Target, a protease inhibitor I42 family protein from Chitinophaga: MDTIVKTIKTGSSVPVILPGMGTAGFQWFHSTENGHCIEIKPYDYTQDSIVRDAGTSNDEVFMITGVLPGHARVTFEQRRVWEKDGQIINTQTFDITVTQ

Starting nanobody (VHH): QVQLVETGGGLVQTGGSLRLSCKASGRNFSVDIMGWFRQAPGKERDFVAKINWELGYPTYADSVKGRFTISRDNASNMVYLLMNNLKPEDTAVYYCAALVFLKEPGKPGRLKIYWGQGTQVTVSS

Co-folded model of the target and the binder:
């Protein structure tokens, strides 16, 4: 598992696009270490039919925005929505450095 | 602001192979996904293949799995589609598509889809 490294300026954003399996009941869940320097929100692109035409309708998109200078680690884990002890089938980690 | 240019189309016999290429060029953007769609005469545009840019993860339409391979070169913003064992039903105009993140100075970044002009692939029996 490779950690992806990103550097962003305060006020700037970077998208995270993760391969989806929503029809199979899997979703990506995230957790953050030292998360006060960033904001993570789902990106709502589903209203744009052109985005769906590019074959991204099953993918999950998150927008990470730099809020304060610092370093955060974001871990995304893919597992079934309905299972409290569900198996993690994929993991992707991001190391985010926020600069002035 | 982003342009996509496809190359590599042409005429080929059934069972033959072709390799399509597409380059994304412009300023103030990064690629998030690139892929291929095709449109046969009188039909809607159909998904063929896409590749997640950062992760390198490919996705294929069922009709091309095992015959087509998508790959990318991150440094050059190039995507490739290797089409093997071509059939007459693969005849279509093939369009490159890219989901990019626009990073214009002074504006919030946003995702946008760009399309190429298409390249003709004709598979003769």
């Amino acid at each position: 598992m490779d950690t992806i490294v990103k550097t962003i300026k305060t006020g700037s954003s970077v998208p995270v696009i993760l391969p989806g399996m929503g029809t199979a009941g899997f979703q990506w869940f995230h957790s953050t270490e030292n998360g006060h320097c960033i904001e993570i929100k789902p990106y709502d692109y589903t209203q744009d039919s052109i985005v769906r035409d590019a074959g991204t309708s099953n993918d999950e998109v998150f927008m990470i925005t730099g809020v304060l200078p610092g370093h955060a680690r974001v871990t995304f884990e893919q597992r079934r929505v309905w299972e409290k002890d569900g198996q993690i089938i994929n993991t992707q980690t991001f190391d985010i450095t926020v600069t002035q | 602001q982003v342009q996509l240019v496809e190359t590599g189309g042409g005429l080929v016999q059934t069972g033959g192979s072709l390799r399509l290429s597409c380059k994304a060029s412009g300023r103030n953007f990064s690629v998030d996904i690139m892929g291929w769609f095709r449109q046969a005469p009188g039909k809607e545009r159909d998904f063929v293949a896409k590749i997640n840019w950062e992760l390198g993860y490919p996705t294929y339409a069922d009709s091309v799995k095992g015959r087509f391979t998508i790959s990318r070169d991150n440094a050059s913003n190039m995507v490739y589609l290797l089409m093997n064992n071509l059939k007459p039903e693969d005849t279509a105009v093939y369009y490159c598509a890219a989901l990019v993140f626009l990073k214009e100075p002074g504006k919030p970044g946003r995702l946008k889809i760009y399309w190429g002009q298409g390249t003709q692939v004709t598979v003769s029996s």

The site combines target strands, which present I4, K6, P15, I17 and M63, with a helical stretch around I50 and nearby loops. The nanobody meets it with all three CDRs and part of its framework. Its residues are numbered sequentially, without an antibody numbering scheme. All structures and changes in binding are computed predictions, untested by experiment.

## L55Y

The CDR2 mutant L55Y is expected to be a much weaker binder than the starting design. The leucine rests against target P19 and Q92, whereas the tyrosine mutant has no reliable modelled pose. A rigid ring may fit poorly here, but there are no trustworthy new contacts to check.

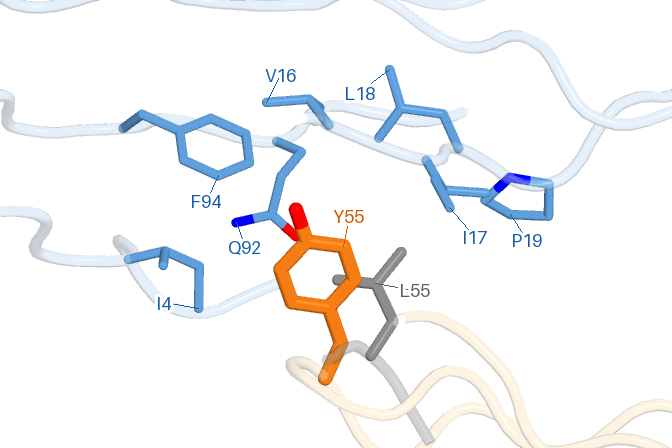
L55Y near target P19 and Q92, with the old side chain gray, the new one orange and target residues blue. Throughout, dashed lines are the polar contacts of just the one model drawn; the discussion ignores those that don't recur across predictions.

## L55W

With L55W, a weaker binder is expected. Tryptophan retains target P19 and Q92 and reaches M1 and W28, while nanobody F37, L99 and L111 add contacts. The extra contact does not explain the decline; leucine's smaller shape may simply fit better.

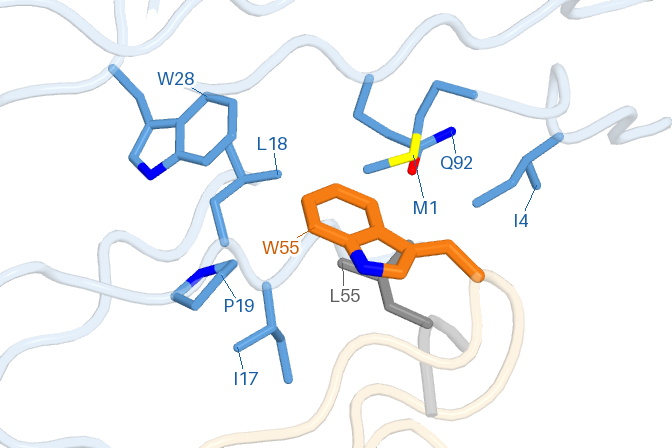
L55W among target M1, P19, W28 and Q92.

## F101N

F101N, in CDR3, is also expected to weaken binding. Phenylalanine covers target S13, P15 and M63, but asparagine touches only P15, and the nanobody shifts, bringing its F37 against target I50. A small polar amide is probably a poor substitute for a ring on this largely nonpolar patch.

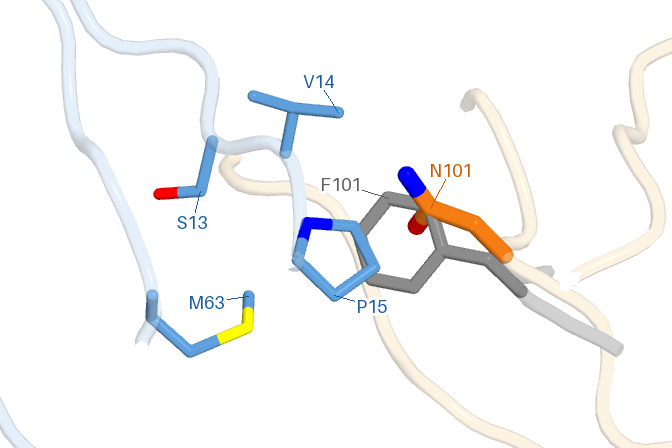
F101N beside target S13, P15 and M63.

## L111F

The CDR3 mutant L111F is expected to bind about as well as the starting design. Phenylalanine keeps leucine's contacts with target P15 and Y43 and adds V51. There seems to be room for a larger hydrophobic group, but no clear benefit, so leucine stays.

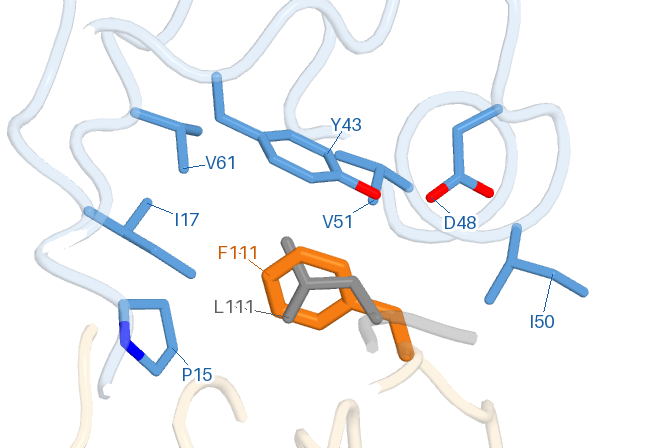
L111F with target P15, Y43 and V51.

## L55E

L55E is expected to give a far weaker binder. Leucine's packing against target P19 and Q92 gives way to a complex that cannot be placed with confidence. Since two aromatics and an acid all fare worse, this position appears to prefer a medium-sized aliphatic side chain.

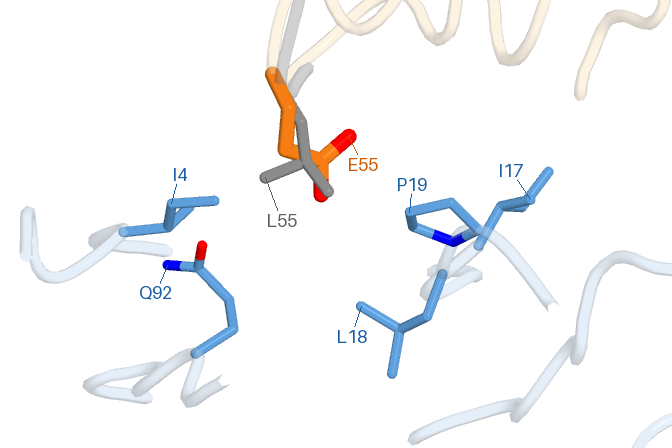
L55E laid onto the earlier design's pose, near target P19 and Q92.

## N52Y

The CDR2 mutant N52Y is expected to be a stronger binder, and it becomes the working design. Asparagine hydrogen-bonds to the backbone of target I17. Tyrosine gives up that bond, lies against I17, P19 and D59, and hydrogen-bonds to D59. The gain plausibly comes from a ring that covers nonpolar surface while its hydroxyl finds a polar partner.

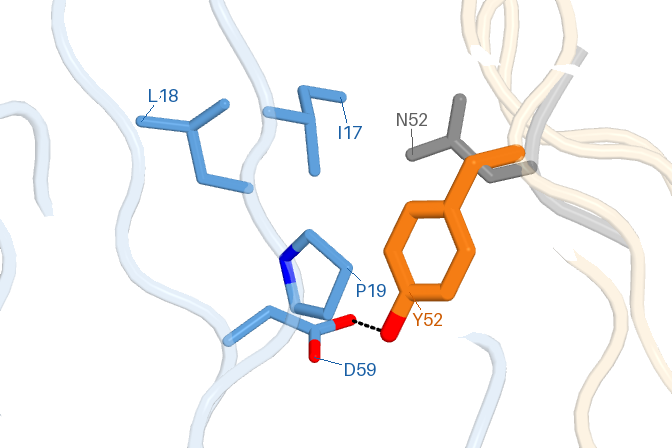
N52Y with target I17, P19 and D59.

## D32Q and E54D

Together, D32Q in CDR1 and E54D in CDR2 are expected to strengthen binding, and both join the working design. Q32 touches target P15 as well as I17, which aspartate already reached. D54 preserves the salt bridge to target K6 and also packs against I4. Nearby, nanobody L55 trades target Q92 for L18. Removing a charge beside nonpolar residues could help, as could the shorter acid, but neither mutation is tested alone.

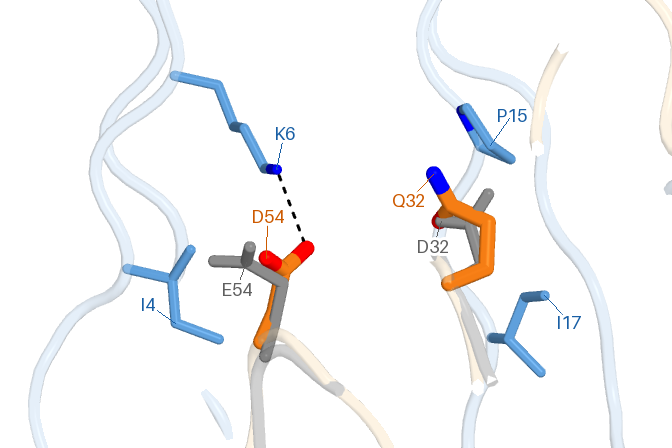
D32Q and E54D with target I4, K6, P15 and I17.

## I113Y

No real change in binding is expected from I113Y in CDR3. Isoleucine contacts target I50, and tyrosine contacts V51 instead. Exchanging one hydrophobic contact for another seems to be an even trade, and the working design keeps I113.

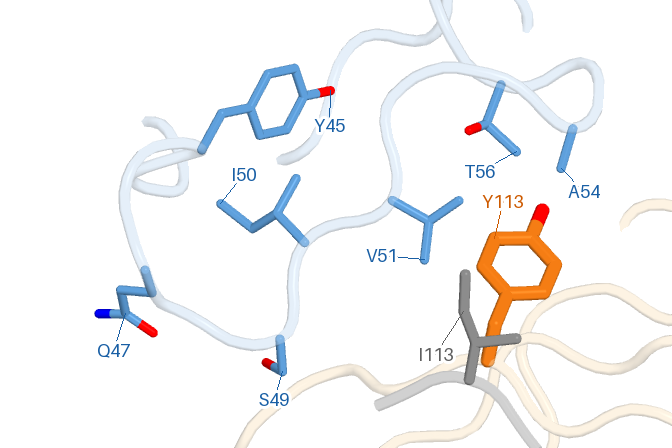
I113Y near target I50 and V51.

## L111V

L111V is expected to be a weaker binder. In the working design, leucine spans target P15, I17 and Y43, while the shorter valine reaches only Y43. Given that phenylalanine is tolerated, the position probably needs at least leucine's reach.

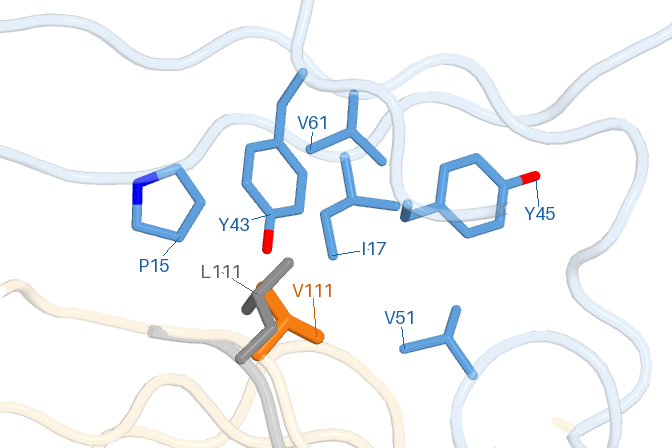
L111V with target P15, I17 and Y43.

## I113D

A stronger binder is expected from I113D, which is carried forward. In place of isoleucine's packing on target I50, aspartate hydrogen-bonds to S49 and to the backbone of I50 and V51. Backbone NH groups near the start of a helix are good partners for a carboxylate, which may explain why it helps where tyrosine does not. Nanobody I33 and F37 also gain contact with target V51, and F37 with I50, though K50 loses its bond to the target's G55 backbone.

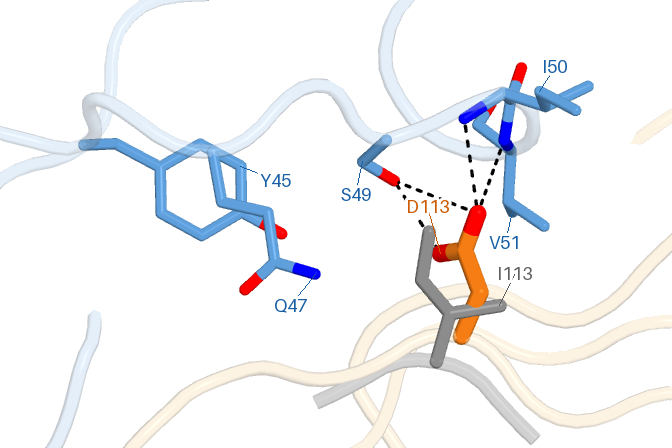
I113D beside target S49, I50 and V51.

## F101S and D113S

The CDR3 double mutant F101S/D113S is expected to be a much weaker binder than the working design. S101 retains target P15 but loses S13 and M63. S113 hydrogen-bonds to target D48 in place of aspartate's bonds to S49, I50 and V51. Elsewhere, nanobody L99 comes away from target I17 and V51, and Y52 loses a hydrogen bond to T56. The loss at 101 resembles F101N, but the decline cannot be divided between the two mutations.

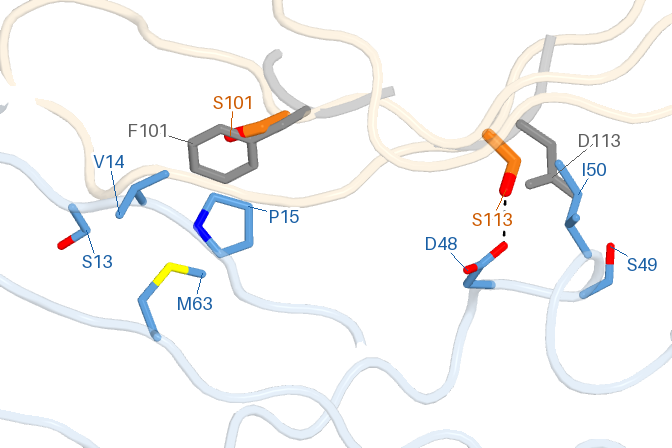
F101S and D113S with target S13, P15, M63, D48, S49 and I50.

## D54I and R110N

Combining D54I with the CDR3 mutation R110N is expected to weaken binding. Isoleucine touches target I4 and K6 but cannot form aspartate's salt bridge. Position 110 only grazes target Y43 with either side chain. The missing charge pair is the likelier cause, although an effect of R110N cannot be excluded.

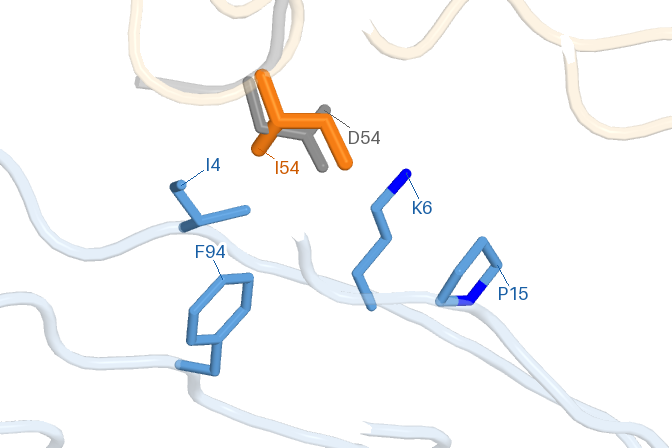
D54I next to target I4 and K6.

## L99G

L99G, in CDR3, is expected to leave binding about the same and is not kept. Leucine packs against target I17 and V51, whereas glycine scarcely meets V51. Nanobody I33 picks up a contact with I17, which may compensate.

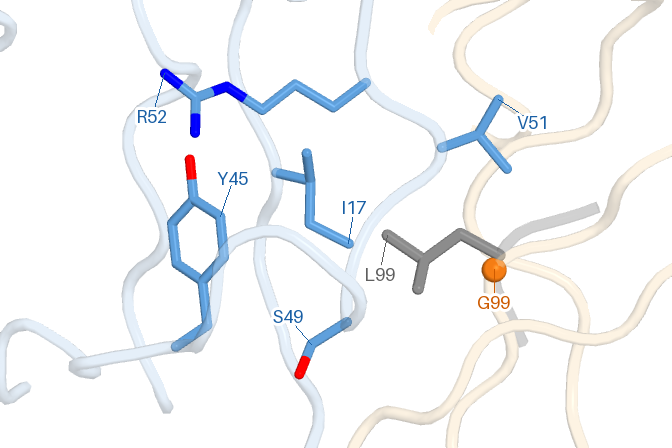
L99G near target I17 and V51.

## Q32Y

Q32Y is expected to be neither a stronger nor a weaker binder. Both side chains lie against target P15 and I17, so the ring appears to add little. Glutamine stays.

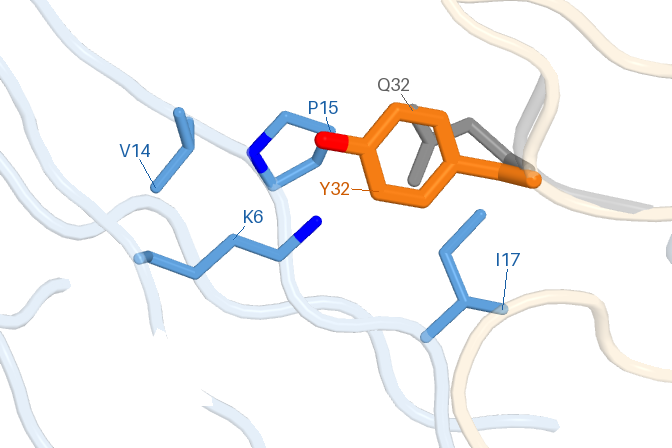
Q32Y with target P15 and I17.

## A97I

For A97I, at the base of CDR3, expected binding is essentially unchanged. Isoleucine packs against target V51, which alanine only brushes, but nanobody F37 loses its own contact with V51. The two effects may cancel, and alanine is retained.

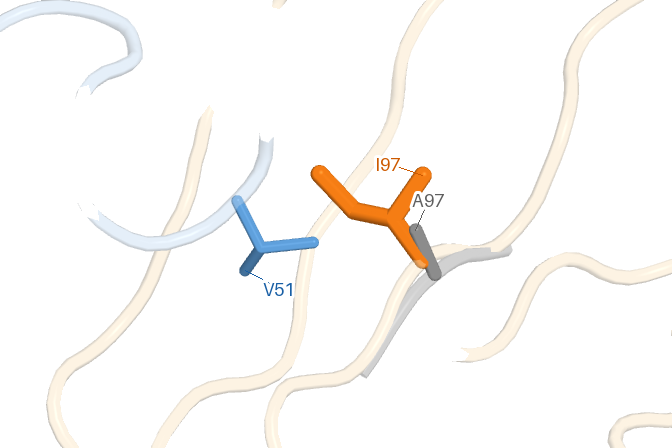
A97I beside target V51.

## Y57F

The CDR2 mutant Y57F is expected to bind much like the working design, which keeps its tyrosine. Either ring rests on target P19, suggesting that the hydroxyl matters little.

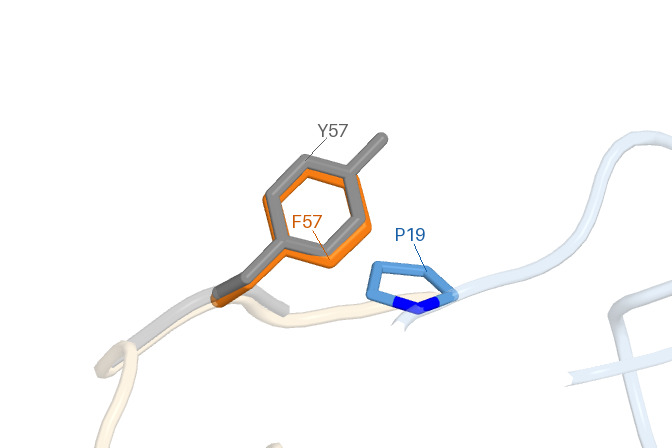
Y57F against target P19.

## What the target favors

The best design carries D32Q, N52Y, E54D and I113D. It has a confidently modelled interface and is expected to be a much stronger binder than the starting nanobody.

Final sequence: QVQLVETGGGLVQTGGSLRLSCKASGRNFSVQIMGWFRQAPGKERDFVAKIYWDLGYPTYADSVKGRFTISRDNASNMVYLLMNNLKPEDTAVYYCAALVFLKEPGKPGRLKDYWGQGTQVTVSS

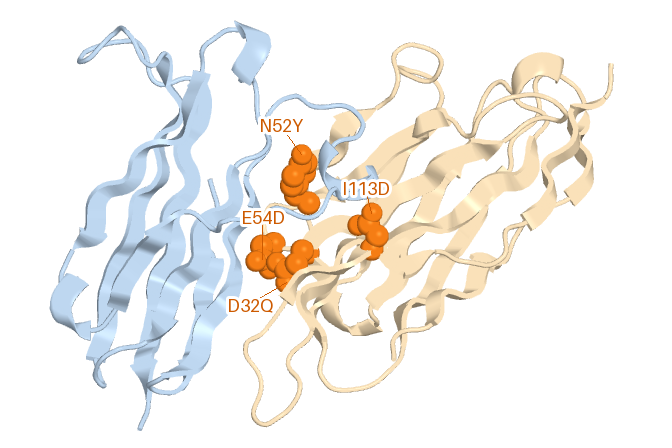
The final complex, with the target pale blue, the nanobody pale orange and side chains that differ from the start as orange spheres.

The predictions favor hydrophobic cover for the target's strands and adjoining loops. This means phenylalanine at nanobody position 101 over P15 and M63, leucine at 55 against P19, and leucine or phenylalanine at 111 near Y43. Tyrosine at 52 adds both packing on I17 and P19 and hydrogen bonds to T56 and D59.

The favored charges have specific partners. Aspartate at nanobody position 113 meets target S49 and the I50 and V51 backbone, and an acid at 54 pairs with target K6. Nanobody K50 forms a salt bridge with target D59, though it is never varied. Positions 32, 57, 97 and 99 tolerate the single substitutions tried.

The predictions argue against aromatics or glutamate at 55, small polar residues at 101, a shorter side chain at 111 and, less certainly, loss of the acid at 54. Added bulk or extra contacts alone do not reliably improve expected binding.